# Fitting a nanobody to a charged ubiquitin-like surface

A surface crowded with charges is hard to grip, because water already suits it well. A binder must pay for the water it displaces by pairing charges, satisfying backbone groups and covering the available nonpolar surface. The ubiquitin-like domain-containing protein from Bdelloidea posed this problem at a site where lysines and acidic residues mingled with isoleucine and phenylalanine. No binding was measured here: every structure and outcome was a computed prediction.

Target sequence: MVKVWVQCDKNTSEKIKIGPDSDIDDLKQKIFGKADKGKYQATYKGHVLRPSAKVPQDTTDETSIIFSKIGDGPTPGL

Starting nanobody (VHH): QVQLVESGGGSVQAGGSLRLSCAASGSVSSMLIIGWYRQAPGKQRELVAAIYRSGDTDYADFVKGRFTISRDNAKNTVYLQMNSLKPEDTAVYYCKAPGRDPLRPDSFADYWGQGTQVTVSS

Predicted complex (target, then binder):
């Protein structure tokens, strides 16, 4: 298991555990679940990460993977 | 914004059990990450356990299978079942959840409960 820093929208960053060979799809599934993972986009250092991209191993609390909801609909829970 | 109220703390002998509860004013099923943290005197606050919206869970290494985090969505409550307690588990236990920041409407903030004291005697 490795630890990766993530941020969902504008929340503070959280450190979570994930397998060392995980991709972004695995990370989304861990956080959001199978049904909801497709609703979110991951960005890291200003670049969109594809679901098949490997989870970056150099995240910090200041430089985290940012998940945001895809589309222009109302932002849930804001 | 989210209000969190911890309960269930107290004094127990080593080897005993306690169940902590964190009652939330918002829907816990919509919260992405809810966590239990602890702070012993003279130490920094540390993660104990987390539960994700997916239902997946993470535990700190020191837990070693003794604690279980769970969620009851109908009661808007997150629990920490603590078994086989040791004196080194003595700390104030806090729950944390994300909530909308009323001062910055486009932002979320971390919300913490008041804490509940757990004391384990040898």
């Amino acid at each position: 298991m490795v630890k990766v820093w993530v941020q969902c929208d504008k929340n503070t960053s959280e450190k979570i555990k994930i397998g060392p060979d995980s991709d972004i799809d695995d990370l989304k599934q861990k956080i959001f679940g199978k049904a909801d993972k497709g609703k979110y986009q991951a960005t890291y250092k200003g670049h969109v990460l594809r679901p098949s991209a490997k989870v970056p191993q150099d995240t910090t609390d200041e430089t985290s993977i940012i998940f945001s909801k895809i589309g222009d609909g109302p932002t849930p829970g804001l | 914004q989210v209000q969190l109220v911890e309960s269930g703390g107290g004094s127990v002998q080593a080897g005993g059990s306690l169940r902590l509860s964190c009652a939330a004013s918002g829907s816990v099923s919509s919260m992405l990450i809810i966590g239990w943290y602890r702070q012993a005197p003279g130490k920094q606050r540390e993660l104990v356990a987390a539960i994700y919206r997916s239902g997946d869970t993470d535990y700190a290494d020191f837990v070693k299978g003794r604690f279980t985090i769970s969620r009851d969505n109908a009661k808007n409550t997150v629990y920490l079942q603590m078994n086989s307690l040791k004196p080194e588990d003595t700390a104030v236990y806090y729950c944390k959840a994300p909530g909308r920041d009323p001062l910055r409407p486009d932002s979320f903030a971390d919300y913490w409960g008041q804490g509940t004291q757990v004391t384990v005697s040898s």

Residues were numbered sequentially along each chain, without an antibody numbering scheme. All mutations were in the binder. Each candidate was built on and compared with the baseline, the best design up to that point.

## CDR3 and the target's edge near Thr12

The first candidate carried D110S. In CDR3, Asp110 had packed against and hydrogen-bonded to the target's Thr12, while lying near the like-charged Glu14. Here the mutation lowered predicted binding, and it was discarded. The complex could not be modelled reliably, but the Thr12 contact may have been worth more than relief from charge repulsion.

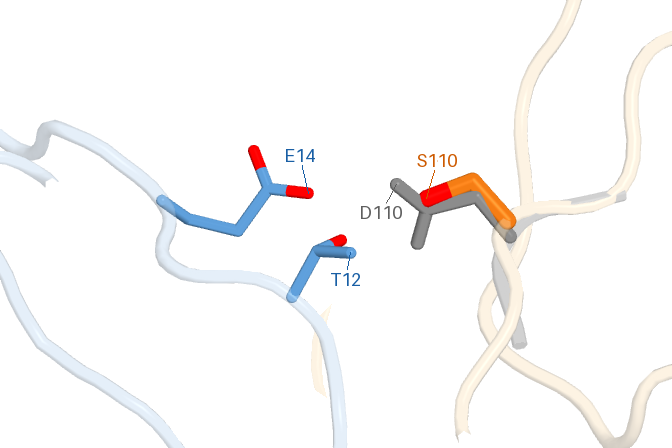
D110S is overlaid on the earlier pose near target Thr12 and Glu14, with the old side chain gray, the new one orange and target residues blue. In every panel, a dashed line is a polar contact in that particular model; the text follows the consensus of the predictions, so the two can differ.

R100E reversed the charge of CDR3's Arg100, which only grazed the target's Leu78. With this mutation engineered in, the target was predicted to find the binder an essentially unchanged partner. Glu100 formed no lasting contact, so charge seemed unimportant at this spot. The baseline was retained.

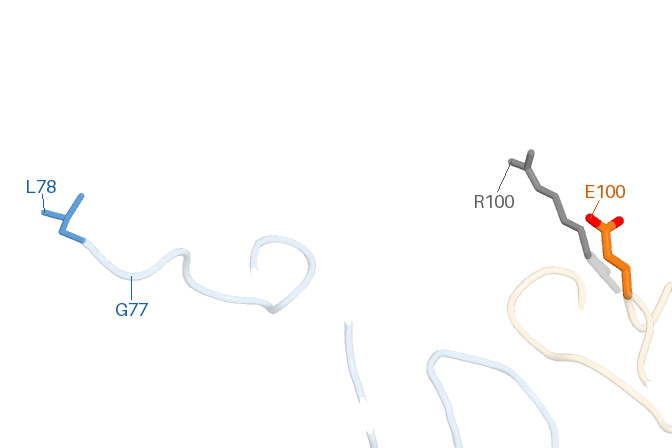
R100E is shown with target Gly77 and Leu78.

D106G removed a CDR3 side chain that rested on the target's Lys10. The mutant was expected to bind about as avidly as the baseline and was not adopted. Gly106 had no steady partner, suggesting that the aspartate's contact had contributed little.

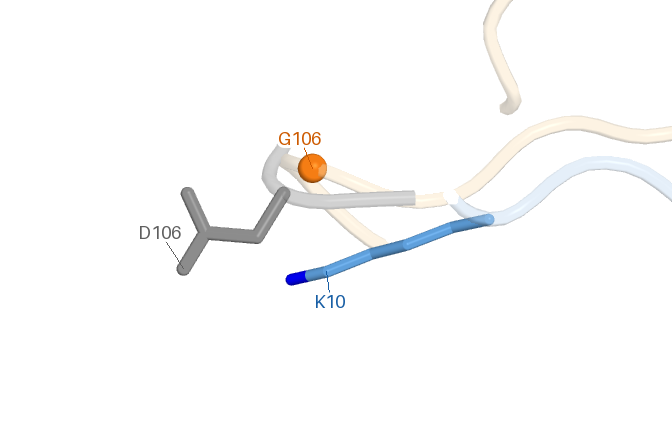
D106G is shown beside target Lys10.

## CDR2 and the helix around Lys30

The next candidate combined R53V, D58Q and A109T. In CDR2, Arg53 had formed a salt bridge with the target's Asp36 and a hydrogen bond with Tyr40, while Asp58 paired with target Lys30 and engaged Lys17 through packing and a backbone hydrogen bond. Ala109, in CDR3, merely brushed target Asn11. These mutations were expected to lower affinity sharply and were dropped. No dependable pose emerged. Lost charge pairing was a plausible cause, though the blame could not be divided among the mutations.

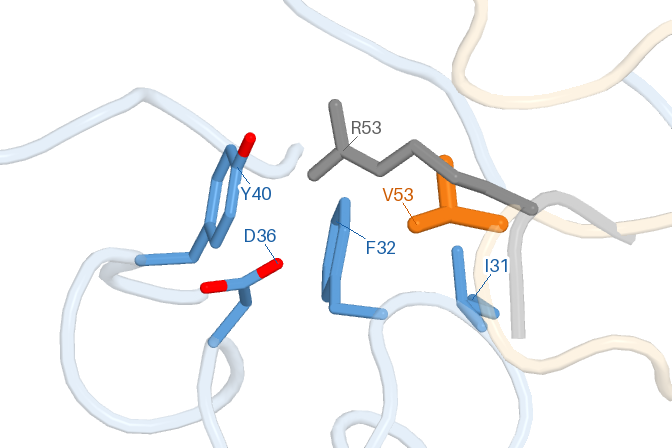
R53V is shown among target Ile31, Phe32, Asp36 and Tyr40.

L32F, Y52D and D56W also came together. The binder's Leu32, in CDR1, had packed on the target's Cys8 and Phe32. In CDR2, Tyr52 covered target Ile16, Lys30 and Ile31, and Asp56 lay against Lys30 in a salt bridge. The variant's predicted affinity decreased greatly, and it was set aside with its placement uncertain. Added bulk, a charge against nonpolar residues and a lost ion pair could each have contributed.

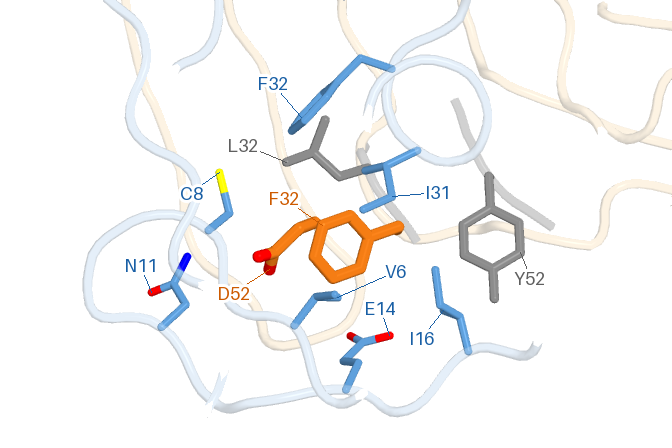
L32F and Y52D are shown with target residues including Cys8, Ile16, Ile31 and Phe32.

S54M replaced a small CDR2 residue that hydrogen-bonded to the backbone of the target's Lys30 and, through its own backbone, to that of Ile31. Here the mutation cut predicted binding severely and was rejected. The model gave no trustworthy arrangement. Methionine lacks serine's hydroxyl and was probably too long for such a close approach to the helix.

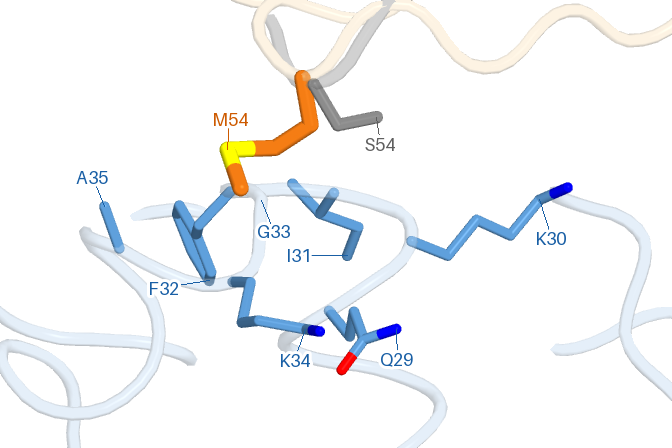
S54M is overlaid on the earlier pose beside the target stretch from Gln29 to Ala35.

R53L changed only the binder's arginine that reached the target's Asp36 and Tyr40. With leucine in its place, the target was predicted to find the binder a looser partner, so Arg53 stayed. The pose was unresolved, but leucine, like valine earlier, could supply neither the charge nor the hydrogen-bond donors that these polar neighbours appeared to favor.

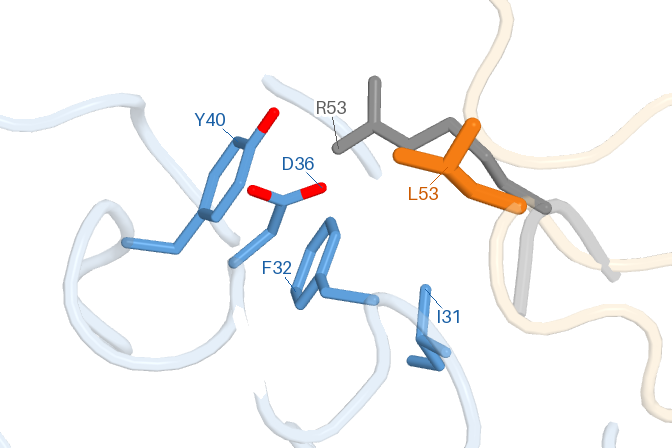
R53L is shown with target Ile31, Phe32, Asp36 and Tyr40.

## The body of the CDR3 loop

S107I enlarged a CDR3 residue that scarcely reached the target's Lys10. The mutant was expected to bind much as the baseline did and was not kept. Ile107 found no steady contact, although the backbone of the binder's Ala109 gained a hydrogen bond to target Asn11. The added nonpolar surface apparently had nothing to cover.

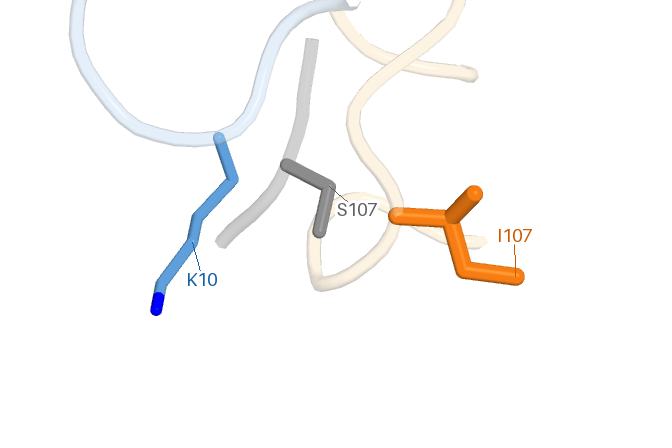
S107I is shown near target Lys10.

R104Y, P105G and D106G rewrote consecutive CDR3 positions. Arg104 and Pro105 had no persistent target contacts, and Asp106 leaned on the target's Lys10. Together the mutations were expected to raise affinity, and this candidate became the baseline.

Tyr104 now packed on Lys10, while neither glycine held a contact. The binder's Pro98 settled against target Asn11 and Glu14, and the backbone of Gly99 hydrogen-bonded to Asn11, which Phe108 no longer packed against. An aromatic ring suits lysine's hydrocarbon stem, and the glycines may have let the loop rearrange. D106G alone had been neutral, but the individual shares of the gain remained unknown.

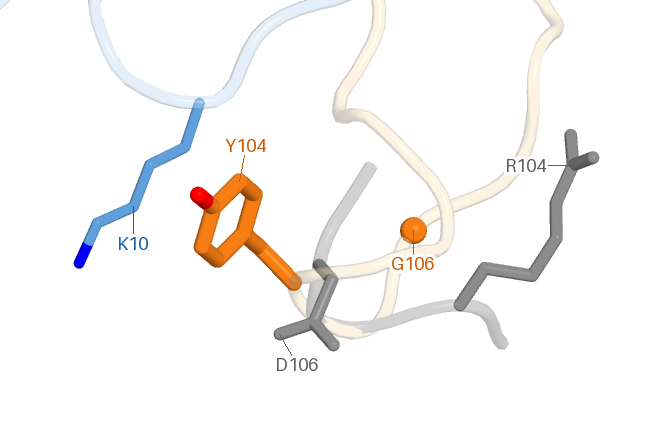
R104Y and D106G are shown near target Lys10, with the old binder overlaid on the new pose.

D56N, P98N and D101N introduced asparagines into CDR2 and CDR3. In the baseline, Asp56 paired with the target's Lys30 and Pro98 packed on Asn11 and Glu14. Asp101 hydrogen-bonded to target Gln7 and, backbone to backbone, to Lys10. The variant's predicted affinity fell steeply, and it was abandoned. No credible complex was obtained. Removing negative charges near lysines or loosening the proline's hold on the loop could explain the loss, but neither was isolated.

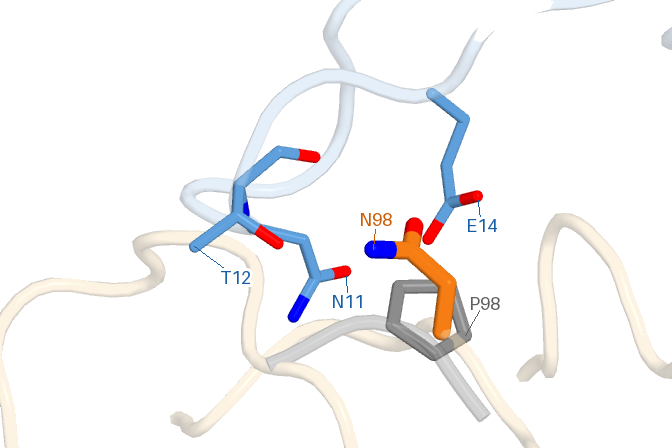
P98N is overlaid on the earlier pose by target Asn11, Thr12 and Glu14.

P98M then exchanged the same proline, seated on the target's Asn11 and Glu14, for a long flexible chain. Here the mutation reduced predicted binding, so proline remained.

Met98 kept those contacts and also reached target Cys8, but the pose shifted. The binder's Ser54 moved its packing from target Phe32 to Lys30, and Asp61 gained a salt bridge to Lys17. Meanwhile, hydrogen bonds from binder Arg53 to target Tyr40 and from Gly99 to Asn11 disappeared, and Arg100 approached the like-charged Lys69. Proline's compact, rigid shape probably mattered more than extra reach.

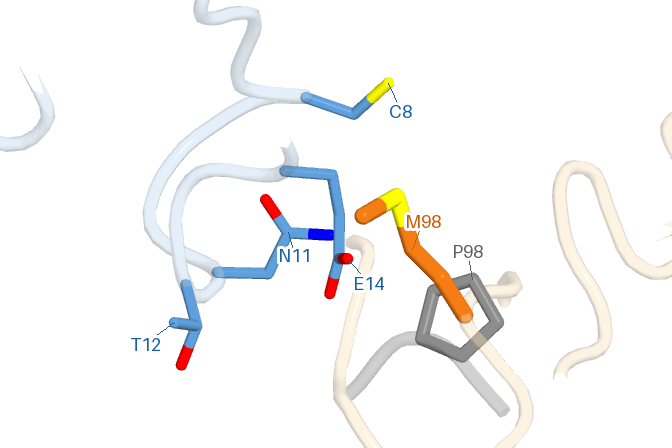
P98M is shown with target Cys8, Asn11, Thr12 and Glu14, with the old binder overlaid on the new pose.

R100E returned in the remodelled loop, where Arg100 lightly touched the target's Lys10, Asn11 and Thr12. The target was predicted to find this binder neither a clearly tighter nor a looser partner, and the baseline stood. Glu100 did form a salt bridge with Lys10. An exposed ion pair may barely repay the cost of displacing water and ordering flexible side chains.

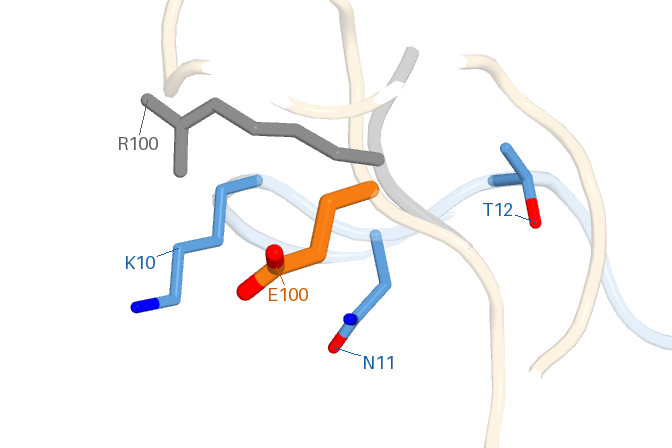
R100E is shown with target Lys10, Asn11 and Thr12.

## CDR1 and the contacts across the central face

L32V shortened the CDR1 leucine, which by then packed on the target's Cys8, Glu14, Ile31 and Phe32. The mutant was expected to bind more avidly than the baseline and replaced it. Val32 packed on target Cys8 and Asp9, a smaller footprint that did not itself explain the gain. A compact side chain may have eased crowding, an idea compatible with the earlier loss in the candidate containing L32F.

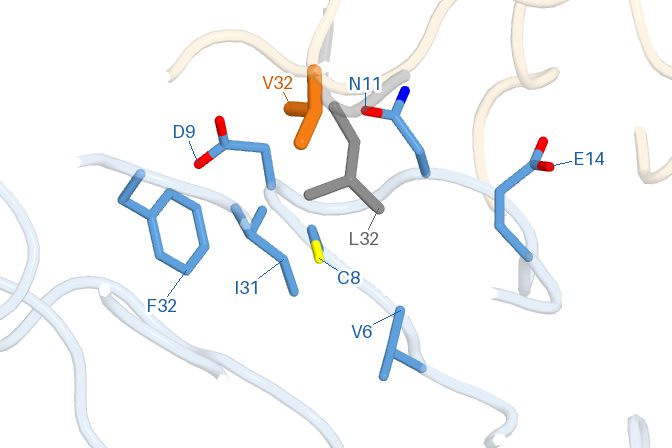
L32V is shown among target residues including Cys8, Asp9, Glu14, Ile31 and Phe32.

Y52S removed the CDR2 ring that lay across the target's Ile16, Lys30 and Ile31. This mutation was expected to lower affinity drastically and was not carried forward. The binder could not be placed with any assurance. Serine kept a hydroxyl but presumably left the isoleucines and the lysine's stem uncovered.

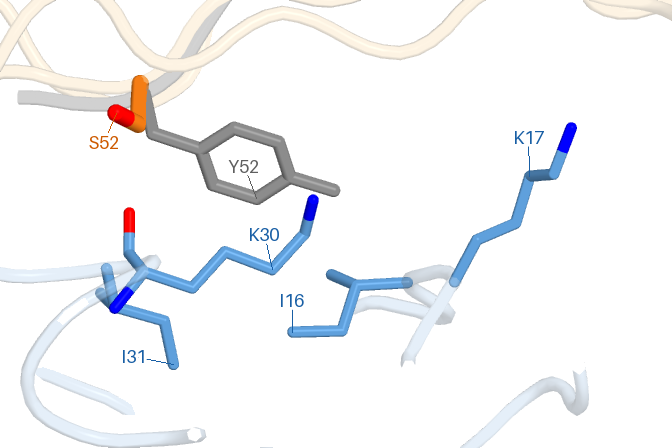
Y52S is overlaid on the earlier pose with target Ile16, Lys17, Lys30 and Ile31.

D110S was revisited on the current baseline, where Asp110 still hydrogen-bonded to the target's Thr12 near Glu14 but no longer packed on it. This time the variant's predicted affinity was roughly maintained, and aspartate was left in place. Ser110 only skimmed Glu14. The contrast with the earlier loss suggested that the intervening mutations had made the binder less dependent on this position.

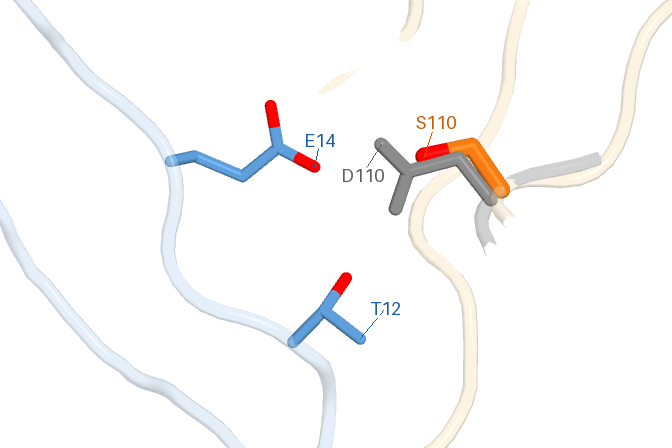
D110S is shown with target Thr12 and Glu14.

Y52R put a long, positive side chain where the binder's tyrosine covered the target's Ile16, Lys30 and Ile31. Here predicted binding dropped heavily, and Tyr52 was retained. No convincing pose was found, although arginine could plausibly have repelled the nearby lysines. Together with the serine and aspartate candidates, this pointed to a need for a broad, uncharged packing surface.

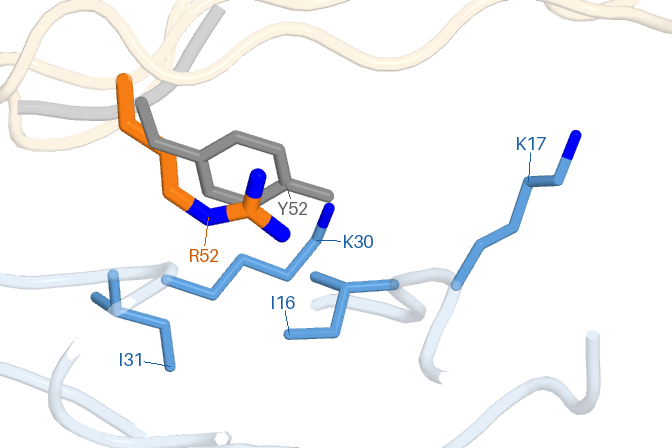
Y52R is overlaid on the earlier pose with target Ile16, Lys17, Lys30 and Ile31.

K96T altered the base of CDR3, where Lys96 formed a salt bridge with the target's Glu14. The target was predicted to find this mutant a far looser partner, and it was discarded. Its binding geometry remained uncertain. Short, neutral threonine probably left Glu14 without a countercharge, close to the binder's own Asp110.

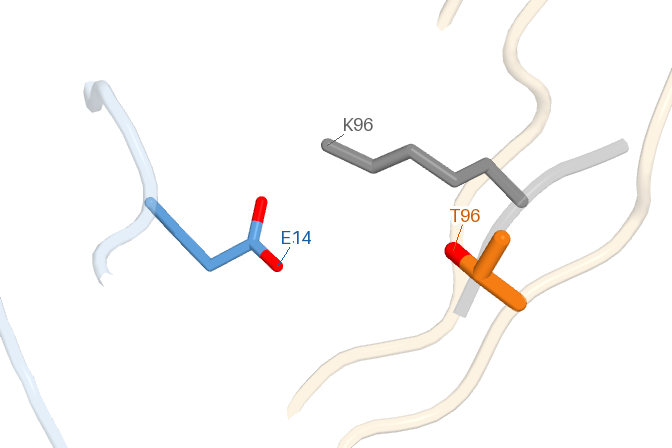
K96T is shown with target Glu14.

D58P replaced the CDR2 aspartate that packed on the target's Lys17 and paired with Lys30. The mutant was expected to bind much less avidly than the baseline and was dropped. The complex did not settle into a reliable model. Proline removed the negative charge, as glutamine had in an earlier combination, and may also have distorted the local backbone.

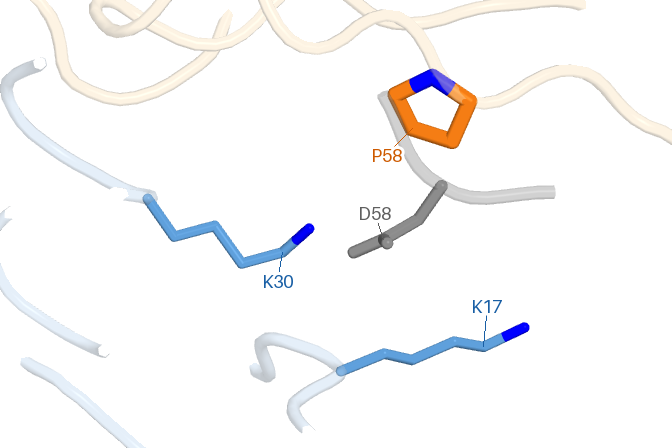
D58P is shown with target Lys17 and Lys30.

I34T put a smaller, polar side chain at a CDR1 position with no lasting target contact. The mutation was expected to raise affinity, and it entered the baseline.

Thr34 had no steady contact either, but the pose shifted. The binder's Val32 moved from target Asp9 onto Phe32, while Ser54 lost its packing on Phe32. Binder Arg53 traded a salt bridge with target Asp9 for one with Asp36, and framework Tyr37 regained its hydrogen bond to target Glu14. The benefit was probably indirect, perhaps through altered packing beneath the binding loops.

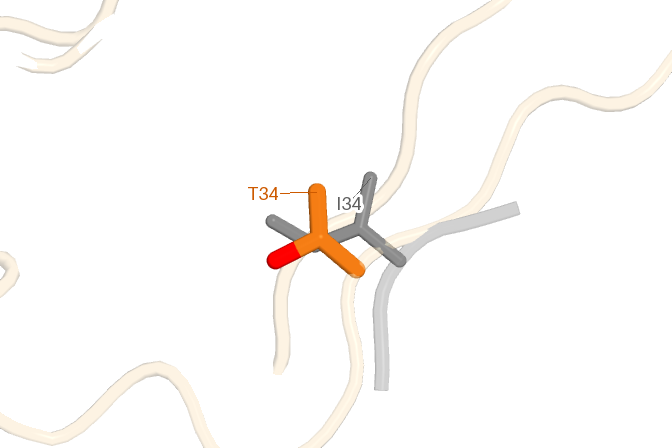
I34T is shown with no target residue close enough to be drawn.

## The interface as a whole

The best design carried L32V, I34T, R104Y, P105G and D106G. It was predicted to bind far better than the starting nanobody, although its modelled interface was only moderately certain.

Final sequence: QVQLVESGGGSVQAGGSLRLSCAASGSVSSMVITGWYRQAPGKQRELVAAIYRSGDTDYADFVKGRFTISRDNAKNTVYLQMNSLKPEDTAVYYCKAPGRDPLYGGSFADYWGQGTQVTVSS

In this model, CDR3 sat differently from when its mutations were adopted. The binder's Asp101 contacted target Tyr40, Pro102 packed on Lys69, Leu103 lay against Asp36, Lys39, Tyr40 and Lys69, and Phe108 rested on Asp9. Tyr104 no longer held Lys10, so that contact could not be regarded as a fixed anchor.

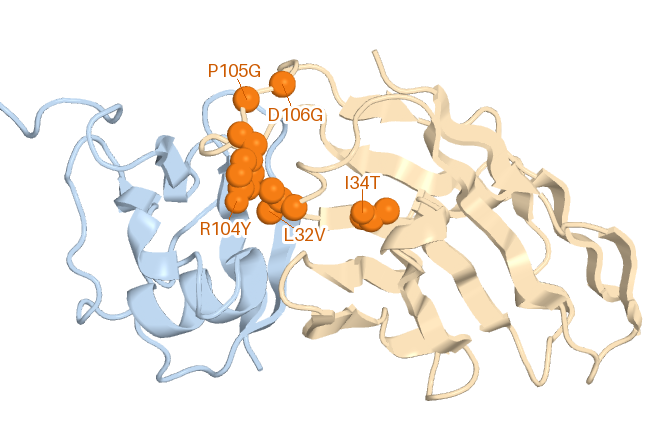
The final complex is shown with the target pale blue, the binder pale orange and the side chains that differ from the start as orange spheres.

The predictions favored a binder anchored through CDR2: an aromatic Tyr52 over the target's Ile16 and Ile31, a small hydrogen-bonding Ser54 against the helix backbone, and a positive Arg53 toward Asp36 and Tyr40. They also favored acidic binder residues facing target Lys17 and Lys30, with firmer evidence for Asp58 than for Asp56, which was only changed in combinations. The target's Glu14 was best met by the binder's positive Lys96.

Around those anchors, the models preferred compact Val32 and Thr34 in CDR1, proline at 98, and the Tyr104–Gly105–Gly106 segment taken as a unit. Binder positions 100 and 107 tolerated the changes tried, while the importance of 110 depended on the rest of the design. The changes to avoid were removing the central countercharges, replacing the ring at 52 with a small or charged group, and adding long side chains at 54 or 98.